Substitutions in a minibinder against a Phnomibacter pentapeptide repeat-containing protein

Target, the pentapeptide repeat-containing protein from Phnomibacter (possibly one domain of it): MLREYEQCSFSGFAFSGYQLQGKQFSDCSFTDCDLSMANIEGTAFREVRFIRCKLVGLQFDGCNPFLFEIQPEGCQLQLAAFANMKLKQARFVQCHMHEVDFSNADLSKASFTDCDLAGAIFDNTNLEQADFRTAIHYAIDPAANRMKKAKFSINGLPGLLHKYQLDIS

Starting minibinder: DEDRLFGIIMKLNNGEELTEDEEKFYIEAVRPNFEQMYKELGLEPTEEAFQEYLAEVEALNRKR

A model of the two together, with the target as the first chain:
């Protein structure tokens, strides 16, 4: 059976619980798909777009790291894991990213356009030049992360002070 | 069968015709995602709505 998929479009399918280990996706798109709870251990995602997909709890940090690149737009990514990954210049657009794990990741120059980051974990994360200007609900400890030249809106600055439990009015 | 679904999707991507059995399998592979999506939106998953959704999904899976 075919294990390598190039320039393929997958629209409207529930892949929840599927065993995708050993499959390789290059220059593919998934639209309106549910991949939550799929087994993606060792799966290759190379230039893959996810458009309005349910990616809940996916362990991307277990994927094949060679040329890993995903472009999620309008996705549900709550509880997904990206720990220890090289995600320089990654782009997340309009994603629900509650409790996503970015511990020890390289997110330098990444962007979180119109993303909801409530409970997302940034611990020992490289966020240099990352763009949070339209992101909401993040809690990022500046003492625990590299944040040189990271971009924030003025209204989002309390997210850098969350651990101090300030009463802000 | 997971491998069967991926094979059918590849046929659609290539503009190939599906057999009657393949088409039936494909349609029933789309239905659970449609029903779950409508349930989460609070919409009634009628058969009429499903046929409209199925037409949209097929257009996206098939190469122009």
């Amino acid at each position: 059976m075919l294990r390598e998929y190039e320039q393929c479009s997958f629209s409207g399918f529930a892949f929840s619980g599927y065993q995708l280990q050993g499959k390789q996706f290059s220059d593919c798109s998934f639209t309106d798909c549910d991949l939550s709870m799929a087994n993606i251990e060792g799966t290759a995602f190379r230039e893959v777009r996810f458009i309005r997909c349910k990616l809940v709890g996916l362990q991307f940090d277990g994927c094949n790291p060679f040329l890993f690149e995903i472009q999620p737009e309008g996705c549900q990514l709550q509880l997904a894991a990206f720990a220890n990954m090289k995600l320089k210049q990654a782009r997340f657009v309009q994603c629900h990213m509650h409790e996503v794990d970015f511990s020890n990741a390289d997110l330098s120059k990444a962007s979180f356009t119109d993303c909801d980051l409530a409970g997302a974990i940034f611990d020992n994360t490289n966020l240099e030049q990352a763009d949070f200007r339209t992101a909401i609900h993040y809690a990022i400890d500046p003492a625990a992360n590299r944040m040189k030249k990271a971009k924030f809106s003025i209204n989002g600055l309390p997210g850098l002070l969350h651990k101090y439990q300030l009463d802000i009015s | 069968d997971e491998d069967r679904l991926f094979g059918i999707i590849m046929k659609l991507n290539n503009g190939e015709e599906l057999t009657e059995d393949e088409e039936k399998f494909y349609i029933e592979a789309v239905r659970p995602n449609f029903e779950q999506m409508y349930k989460e939106l609070g919409l009634e998953p009628t058969e009429e709505a499903f046929q409209e959704y199925l037409a949209e999904v097929e257009a996206l899976n098939r190469k122009r």

All structures and binding effects described here were computed, and none were measured.

Trial 1. Met10→Lys changed a residue in the binder's first helix that lay against target Leu2, Tyr5 and Cys8. The predicted consequence was weaker binding than in the parent (the best design so far, here the starting one), which was kept. Lysine still reached Leu2 and Cys8 but lost Tyr5, while binder Asn33 gained a hydrogen bond to the target's Gly12 backbone. A charged tip probably suited this largely nonpolar patch less well than methionine did.

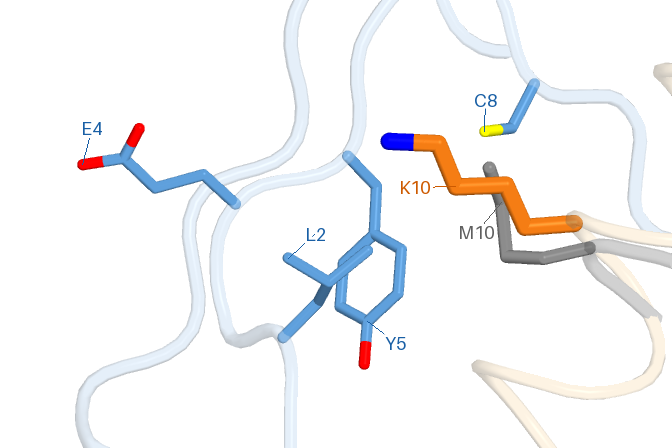
Met10→Lys beside target Leu2, Glu4, Tyr5 and Cys8, with the old side chain gray, the new one orange and target residues blue. In every panel, a dashed line is a polar contact in that particular model; the description keeps to bonds found in a majority of the models.

Trial 2. Val30→Glu altered a second-helix residue that rested on target Phe13. The substitution severely compromised predicted affinity and was dropped. The variant could not be placed reliably on the target. A carboxylate pressed against an aromatic ring would likely shed water without finding a compensating partner.

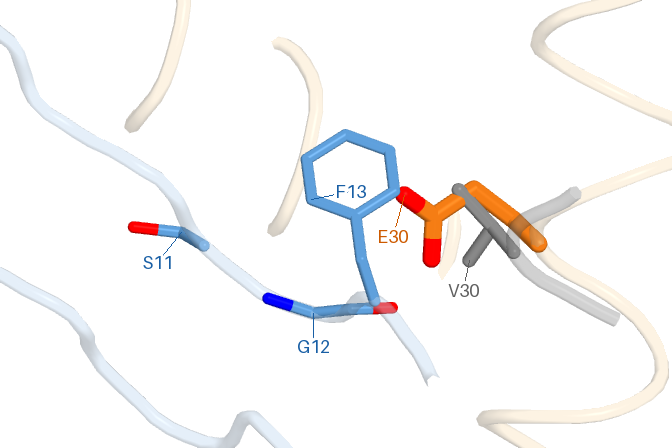
Val30→Glu, overlaid on the parent's pose, near target Ser11, Gly12 and Phe13.

Trial 3. Phe6→Leu replaced a first-helix ring surrounded by target Tyr5, Phe10, Phe15, Tyr18, Leu20, Lys23 and Phe25. Modelled binding was reduced, and the parent stood. Leucine gave up Tyr18, Leu20 and Phe25 while keeping the others, which suggested that it was too small to fill this aromatic-rich pocket.

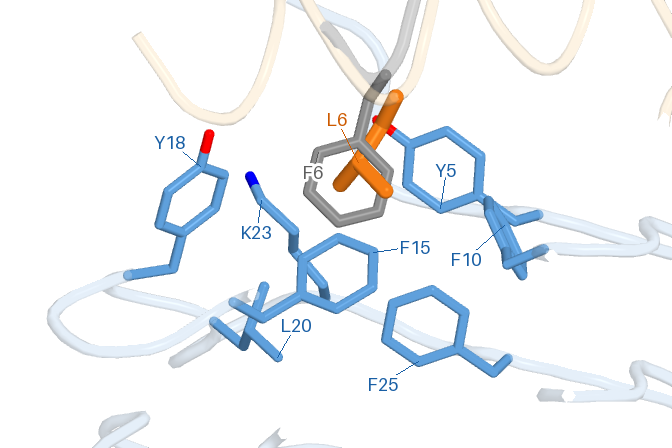
Phe6→Leu among target Tyr5, Phe10, Phe15, Tyr18, Leu20, Lys23 and Phe25.

Trial 4. Glu2→Leu/Asn61→Val changed both ends of the binder. Glu2, in the first helix, had leaned on target Tyr18 and hydrogen-bonded to the Gln19 backbone; Asn61, in the third, had touched target Ser11 and Phe13 and bonded to the Ser11 backbone. The expected effect on affinity was detrimental, and neither substitution was kept. Binder Leu2 met Phe15 and Tyr18, Val61 met only Ser11, and both hydrogen bonds vanished. Binder Leu5 and Phe6 also lost target Tyr18 and Val57 lost Gly12, although Leu60 gained Thr31. The missing polar contacts were a plausible cause, but the two substitutions could not be judged separately.

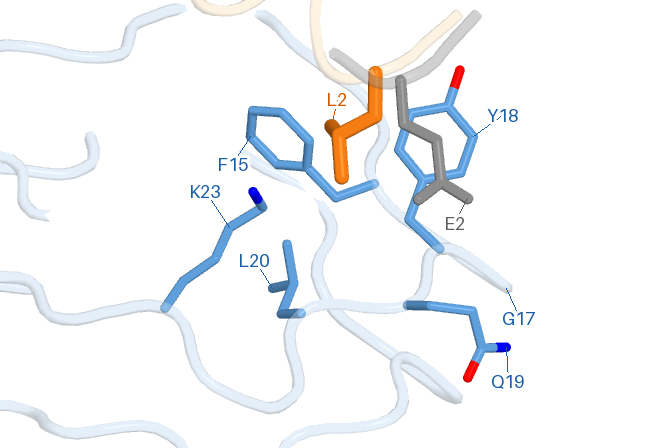
Glu2→Leu near target Phe15, Tyr18, Gln19 and Lys23.

Trial 5. Asn33→Tyr replaced a second-helix residue that fitted against target Gly12, Phe13 and Ala14 and hydrogen-bonded to the Asp32 backbone. Predicted affinity fell far below the parent's, so Asn33 stayed. No dependable bound arrangement emerged. A ring probably could not reproduce the close approach of a small amide to the target's backbone.

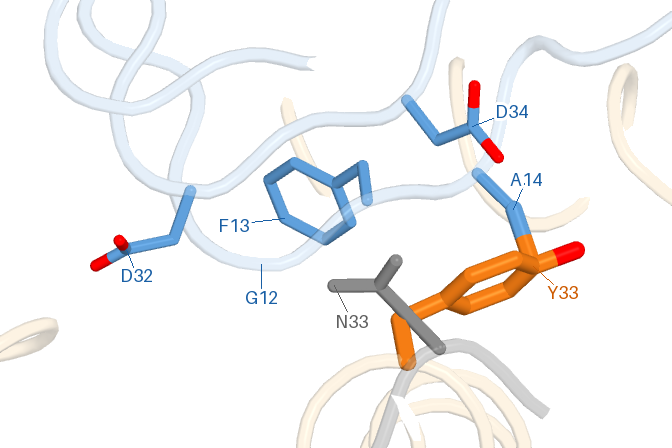
Asn33→Tyr near target Gly12, Phe13, Ala14, Asp32 and Asp34.

Trial 6. Asp3→Glu lengthened a first-helix side chain that touched target Met1 and formed a salt bridge with Lys23. The change was predicted to stabilize binding, and the variant became the parent. Glu3 only grazed Met1, and the salt bridge was absent from this model. Elsewhere, binder Asn13 gained target Cys8, binder Tyr53 formed a hydrogen bond to target Asp32, and binder Val57 left Gly12. The local contacts did not explain the gain, which may have come from a small shift of the whole binder.

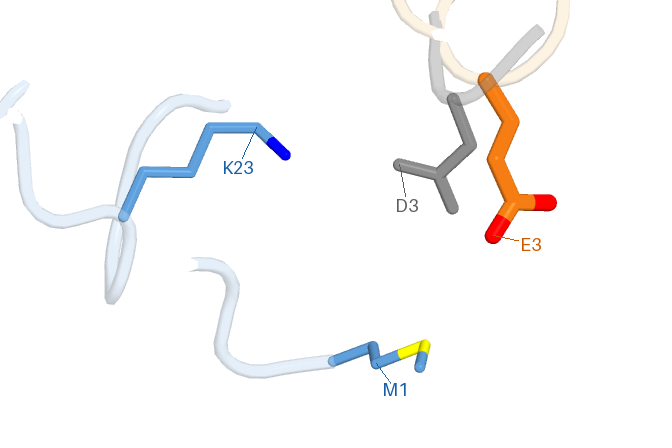
Asp3→Glu beside target Met1 and Lys23.

Trial 7. Asn33→His changed a residue that, in the new parent, hydrogen-bonded to the backbones of target Gly12 and Asp32 and lay against Gly12 and Phe13. The computed consequence was greatly weakened binding, and the variant was discarded. Its position on the target was uncertain. Histidine can form hydrogen bonds, so this result, together with tyrosine's, suggested that the site depended on asparagine's size and geometry as well as its polarity.

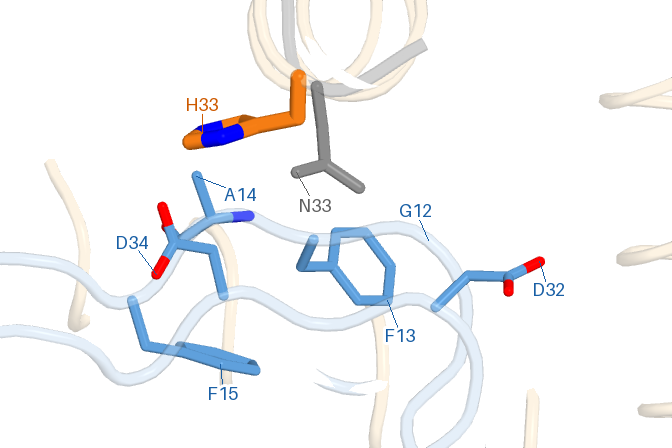
Asn33→His, overlaid on the parent's pose, near target Gly12, Phe13, Ala14 and Asp32.

Trial 8. Val30→Ile added a methyl group to the second-helix residue resting on target Phe13. The substitution lowered predicted affinity and was not adopted. Isoleucine still met Phe13, so the contacts offered no explanation. The spot may have had little spare room, though extra nonpolar bulk cost less than glutamate had.

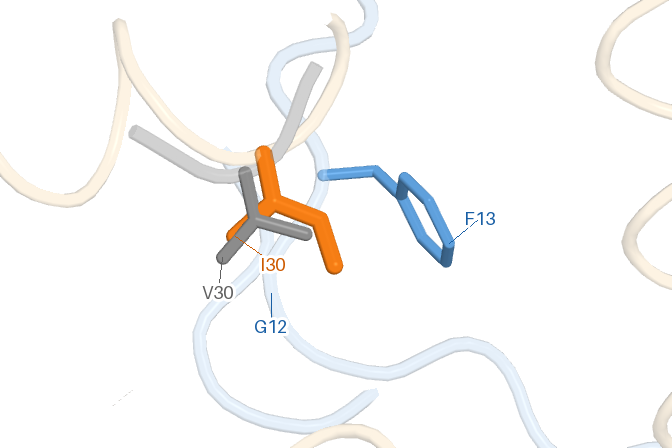
Val30→Ile beside target Gly12 and Phe13.

Trial 9. Glu2→Asp shortened the first-helix residue that leaned on target Tyr18 and bonded to the Gln19 backbone. Modelled binding was sharply reduced, and the parent was retained. The prediction gave no trustworthy complex. Since the charge was unchanged, reach was the likely problem: aspartate may have been too short to lie along Tyr18 and still meet Gln19.

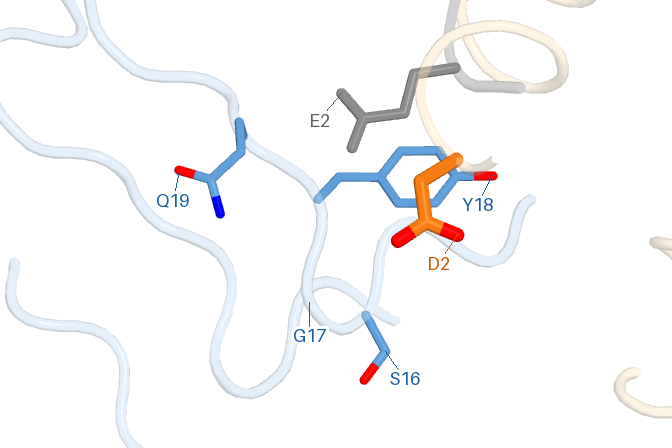
Glu2→Asp near target Ser16, Gly17, Tyr18 and Gln19.

Trial 10. Glu2→Gln/Tyr53→Phe removed the charge from the binder residue contacting target Tyr18 and Gln19, and the hydroxyl from a third-helix tyrosine that lay against target Asp32 and hydrogen-bonded to it. The expected effect on affinity was strongly detrimental, and the pair was rejected. The binder had no well-defined placement. Phenylalanine could not supply the bond to Asp32, a possible cause, but this trial alone could not assign the loss to either substitution.

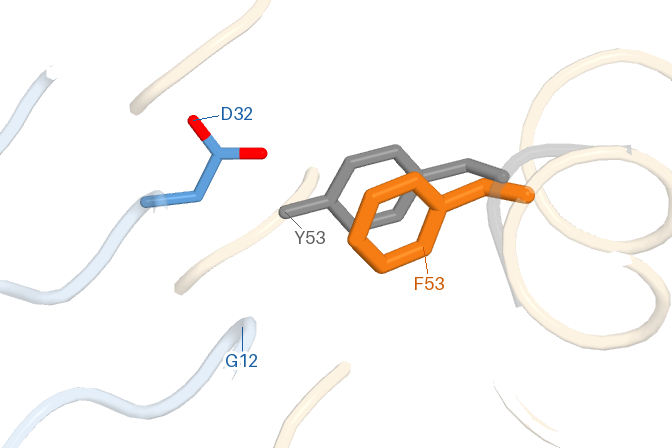
Tyr53→Phe, overlaid on the parent's pose, near target Gly12 and Asp32.

Trial 11. Phe6→Tyr/Val57→Glu added a hydroxyl to the binder ring in the target's aromatic pocket and a charge to a third-helix residue that touched target Ser11. Predicted affinity was greatly diminished against the parent, which remained in place. No credible complex was obtained. The hydroxyl may have crowded the pocket, or the glutamate may have been poorly accommodated near Ser11; their effects were not separated.

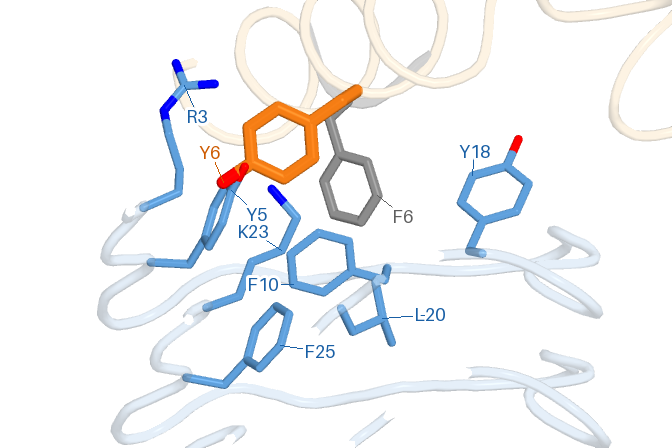
Phe6→Tyr, overlaid on the parent's pose, among target Tyr5, Phe10, Tyr18, Leu20, Lys23 and Phe25.

Trial 12. Glu40→Arg/Tyr53→Phe reversed the charge of a second-helix residue salt-bridged to target Lys54 and removed the binder hydroxyl bonded to target Asp32. The pair was computed to be highly destabilizing for binding and was set aside. How the variant would sit remained unresolved. Arginine could have repelled Lys54, but Tyr53→Phe had also been present in trial 10, so the charge reversal could not be singled out.

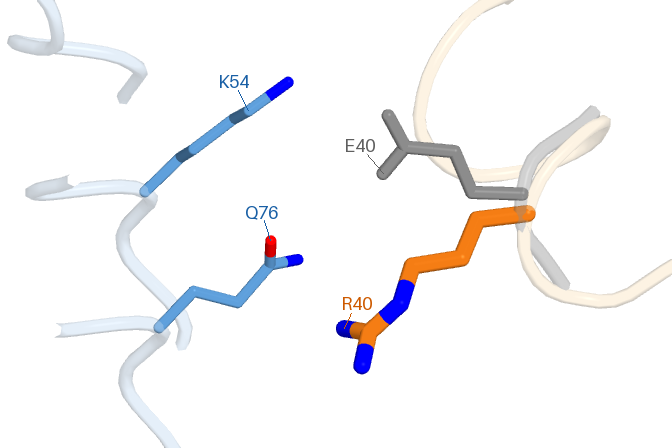
Glu40→Arg, overlaid on the parent's pose, near target Lys54 and Gln76.

Trial 13. Gly7→Ala/Pro45→Val changed a first-helix residue and a loop residue of the binder, neither in steady contact with the target. The predicted consequence was stronger binding, and both passed into the new parent. The new side chains made no lasting target contacts either, so the benefit was presumably indirect. Alanine favors a helix more than glycine does and may have steadied the segment carrying Phe6 and Met10, but the loop substitution could equally have contributed.

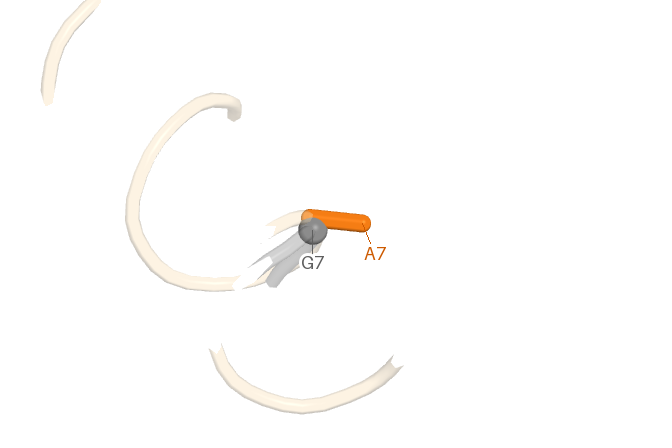
Gly7→Ala, with no target residue close enough to be drawn.

Trial 14. Leu5→Val/Asn61→Thr shortened a first-helix residue lying on target Phe13 and Tyr18, and replaced the third-helix amide that touched Ser11 and Phe13 and bonded to the Ser11 backbone. The pair compromised modelled affinity and was not carried forward. Val5 kept only Phe13, while Thr61 merely brushed target Ser9 and Ser11, without the hydrogen bond. Binder Asn33 lost Phe13 and Leu60 lost Ser11, though Val57 regained Gly12. Shorter side chains seemed to loosen the fit, with each one's share unknown.

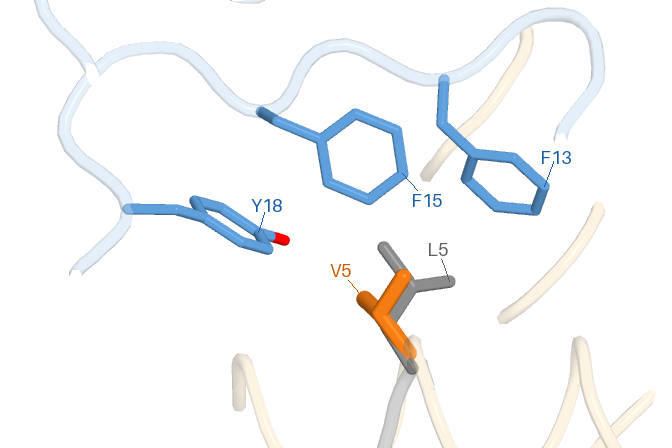
Leu5→Val beside target Phe13, Phe15 and Tyr18.

Trial 15. Phe6→Leu/Tyr53→Met removed the binder ring in the aromatic pocket along with the tyrosine bonded to target Asp32. Predicted binding was much reduced, and the parent was unchanged. The model did not settle on a reliable arrangement. Phe6→Leu alone had done less harm in an earlier parent, which hinted that losing Tyr53 added to the damage.

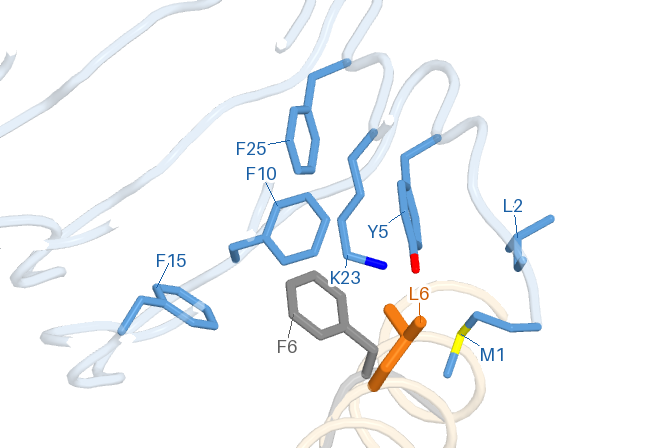
Phe6→Leu, overlaid on the parent's pose, near target Tyr5, Phe10, Phe15, Lys23 and Phe25.

Trial 16. Glu2→Gln, now on its own, put an amide on the first-helix residue that leaned on target Tyr18 and bonded to the Gln19 backbone. The expected effect on affinity was beneficial, and this variant became the parent. Glutamine preserved both interactions, so the contacts did not account for the gain. It retained the length that aspartate lacked and the polarity that leucine lacked, and a neutral tip may have been easier to bury partly. The result also pointed to Tyr53→Phe as the likely liability in trial 10.

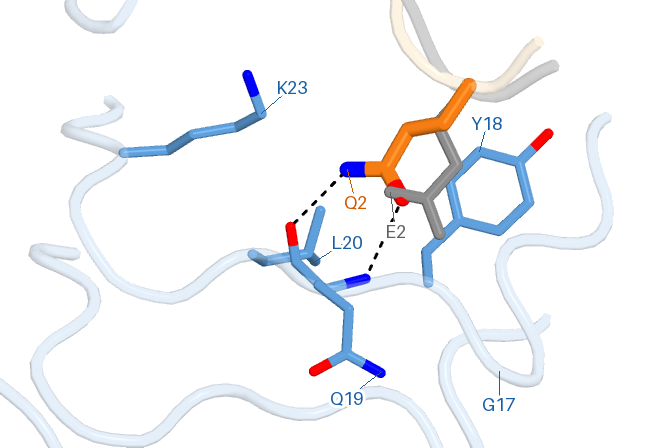
Glu2→Gln near target Gly17, Tyr18, Gln19 and Lys23.

Trial 17. Tyr53→Phe, by itself, removed only the hydroxyl from the third-helix residue that lay against target Asp32 and hydrogen-bonded to it. Computed affinity dropped far below the parent's, and tyrosine was kept. The variant lacked a convincing position on the target. Because the ring remained, the hydroxyl's bond to Asp32 was the likeliest missing element, and this substitution could have sufficed to explain trials 10 and 12.

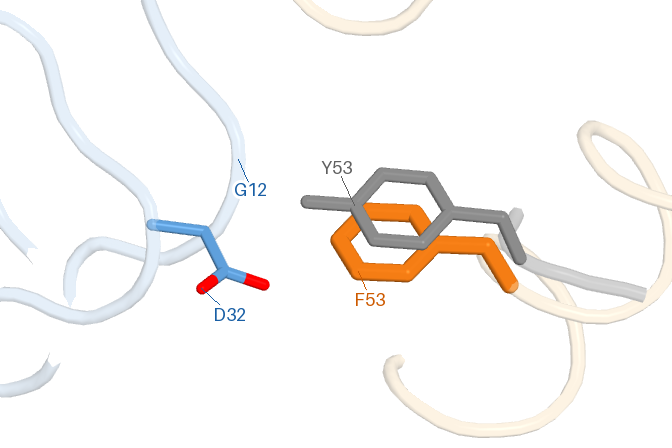
Tyr53→Phe, overlaid on the parent's pose, beside target Gly12 and Asp32.

Trial 18. Tyr53→Ala removed both the ring and the hydroxyl that met target Asp32. The change was predicted to be strongly destabilizing for binding and was rejected. Again, no reliable complex was found. Like phenylalanine and methionine, alanine offered no side-chain hydrogen-bond donor, consistent with Asp32 needing a polar partner here.

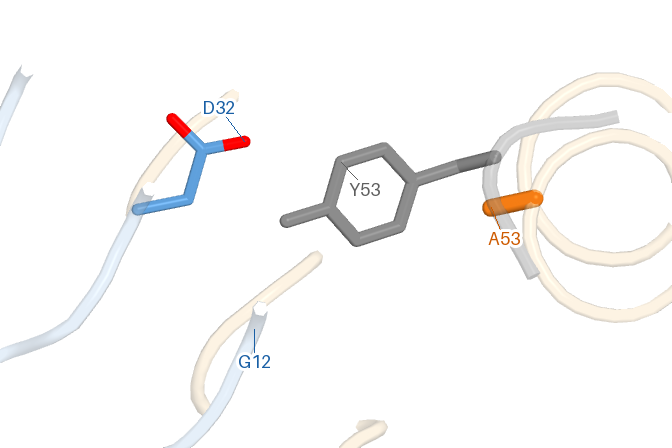
Tyr53→Ala, overlaid on the parent's pose, near target Gly12 and Asp32.

The best design overall came from trial 16 and carried Glu2→Gln/Asp3→Glu/Gly7→Ala/Pro45→Val: DQERLFAIIMKLNNGEELTEDEEKFYIEAVRPNFEQMYKELGLEVTEEAFQEYLAEVEALNRKR

Its predicted binding was far better than the starting design's, and its interface was modelled with confidence. In that model, binder Glu3 did form a salt bridge with target Lys23, and binder Met37 joined Tyr53 against target Asp32.

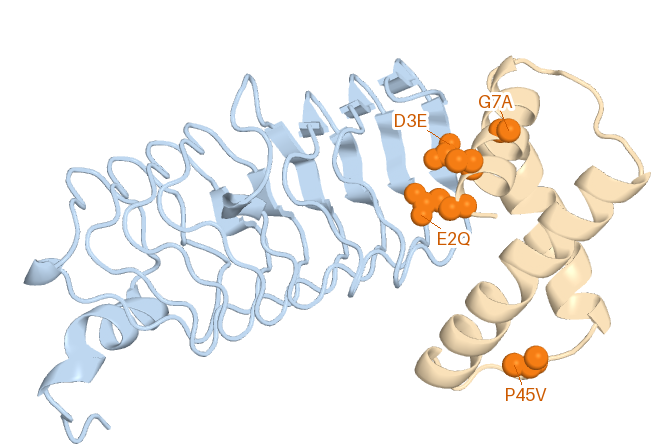
The whole final complex, with the target pale blue, the binder pale orange and side chains that differ from the start as orange spheres.

The predictions favored a nonpolar core on the binder's first helix. Phe6 filled the pocket lined by target Tyr5, Phe10, Phe15, Tyr18, Leu20 and Phe25, and Met10 covered target Leu2, Tyr5 and Cys8. Binder Leu5, Ile9, Tyr26 and Val30 gathered around target Phe13, though of these only Val30 was tested alone. Shrinking position 6, charging position 10 or 30, and enlarging position 30 were all disfavored.

Around that core, the predictions favored polar side chains of the right length and shape: glutamine at binder position 2 for target Tyr18 and Gln19, glutamate at 3 near Met1 and Lys23, asparagine at 33 for the Gly12 and Asp32 backbones, and tyrosine at 53 for Asp32. Binder Asn61 at target Ser11 and binder Glu40 at target Lys54 also appeared worth keeping, as did Ala7 and Val45 away from the interface, although each was changed only as part of a pair. Apart from a charge at position 30, the clearest things to avoid were a shorter side chain at 2, a ring at 33 and loss of the hydroxyl at 53.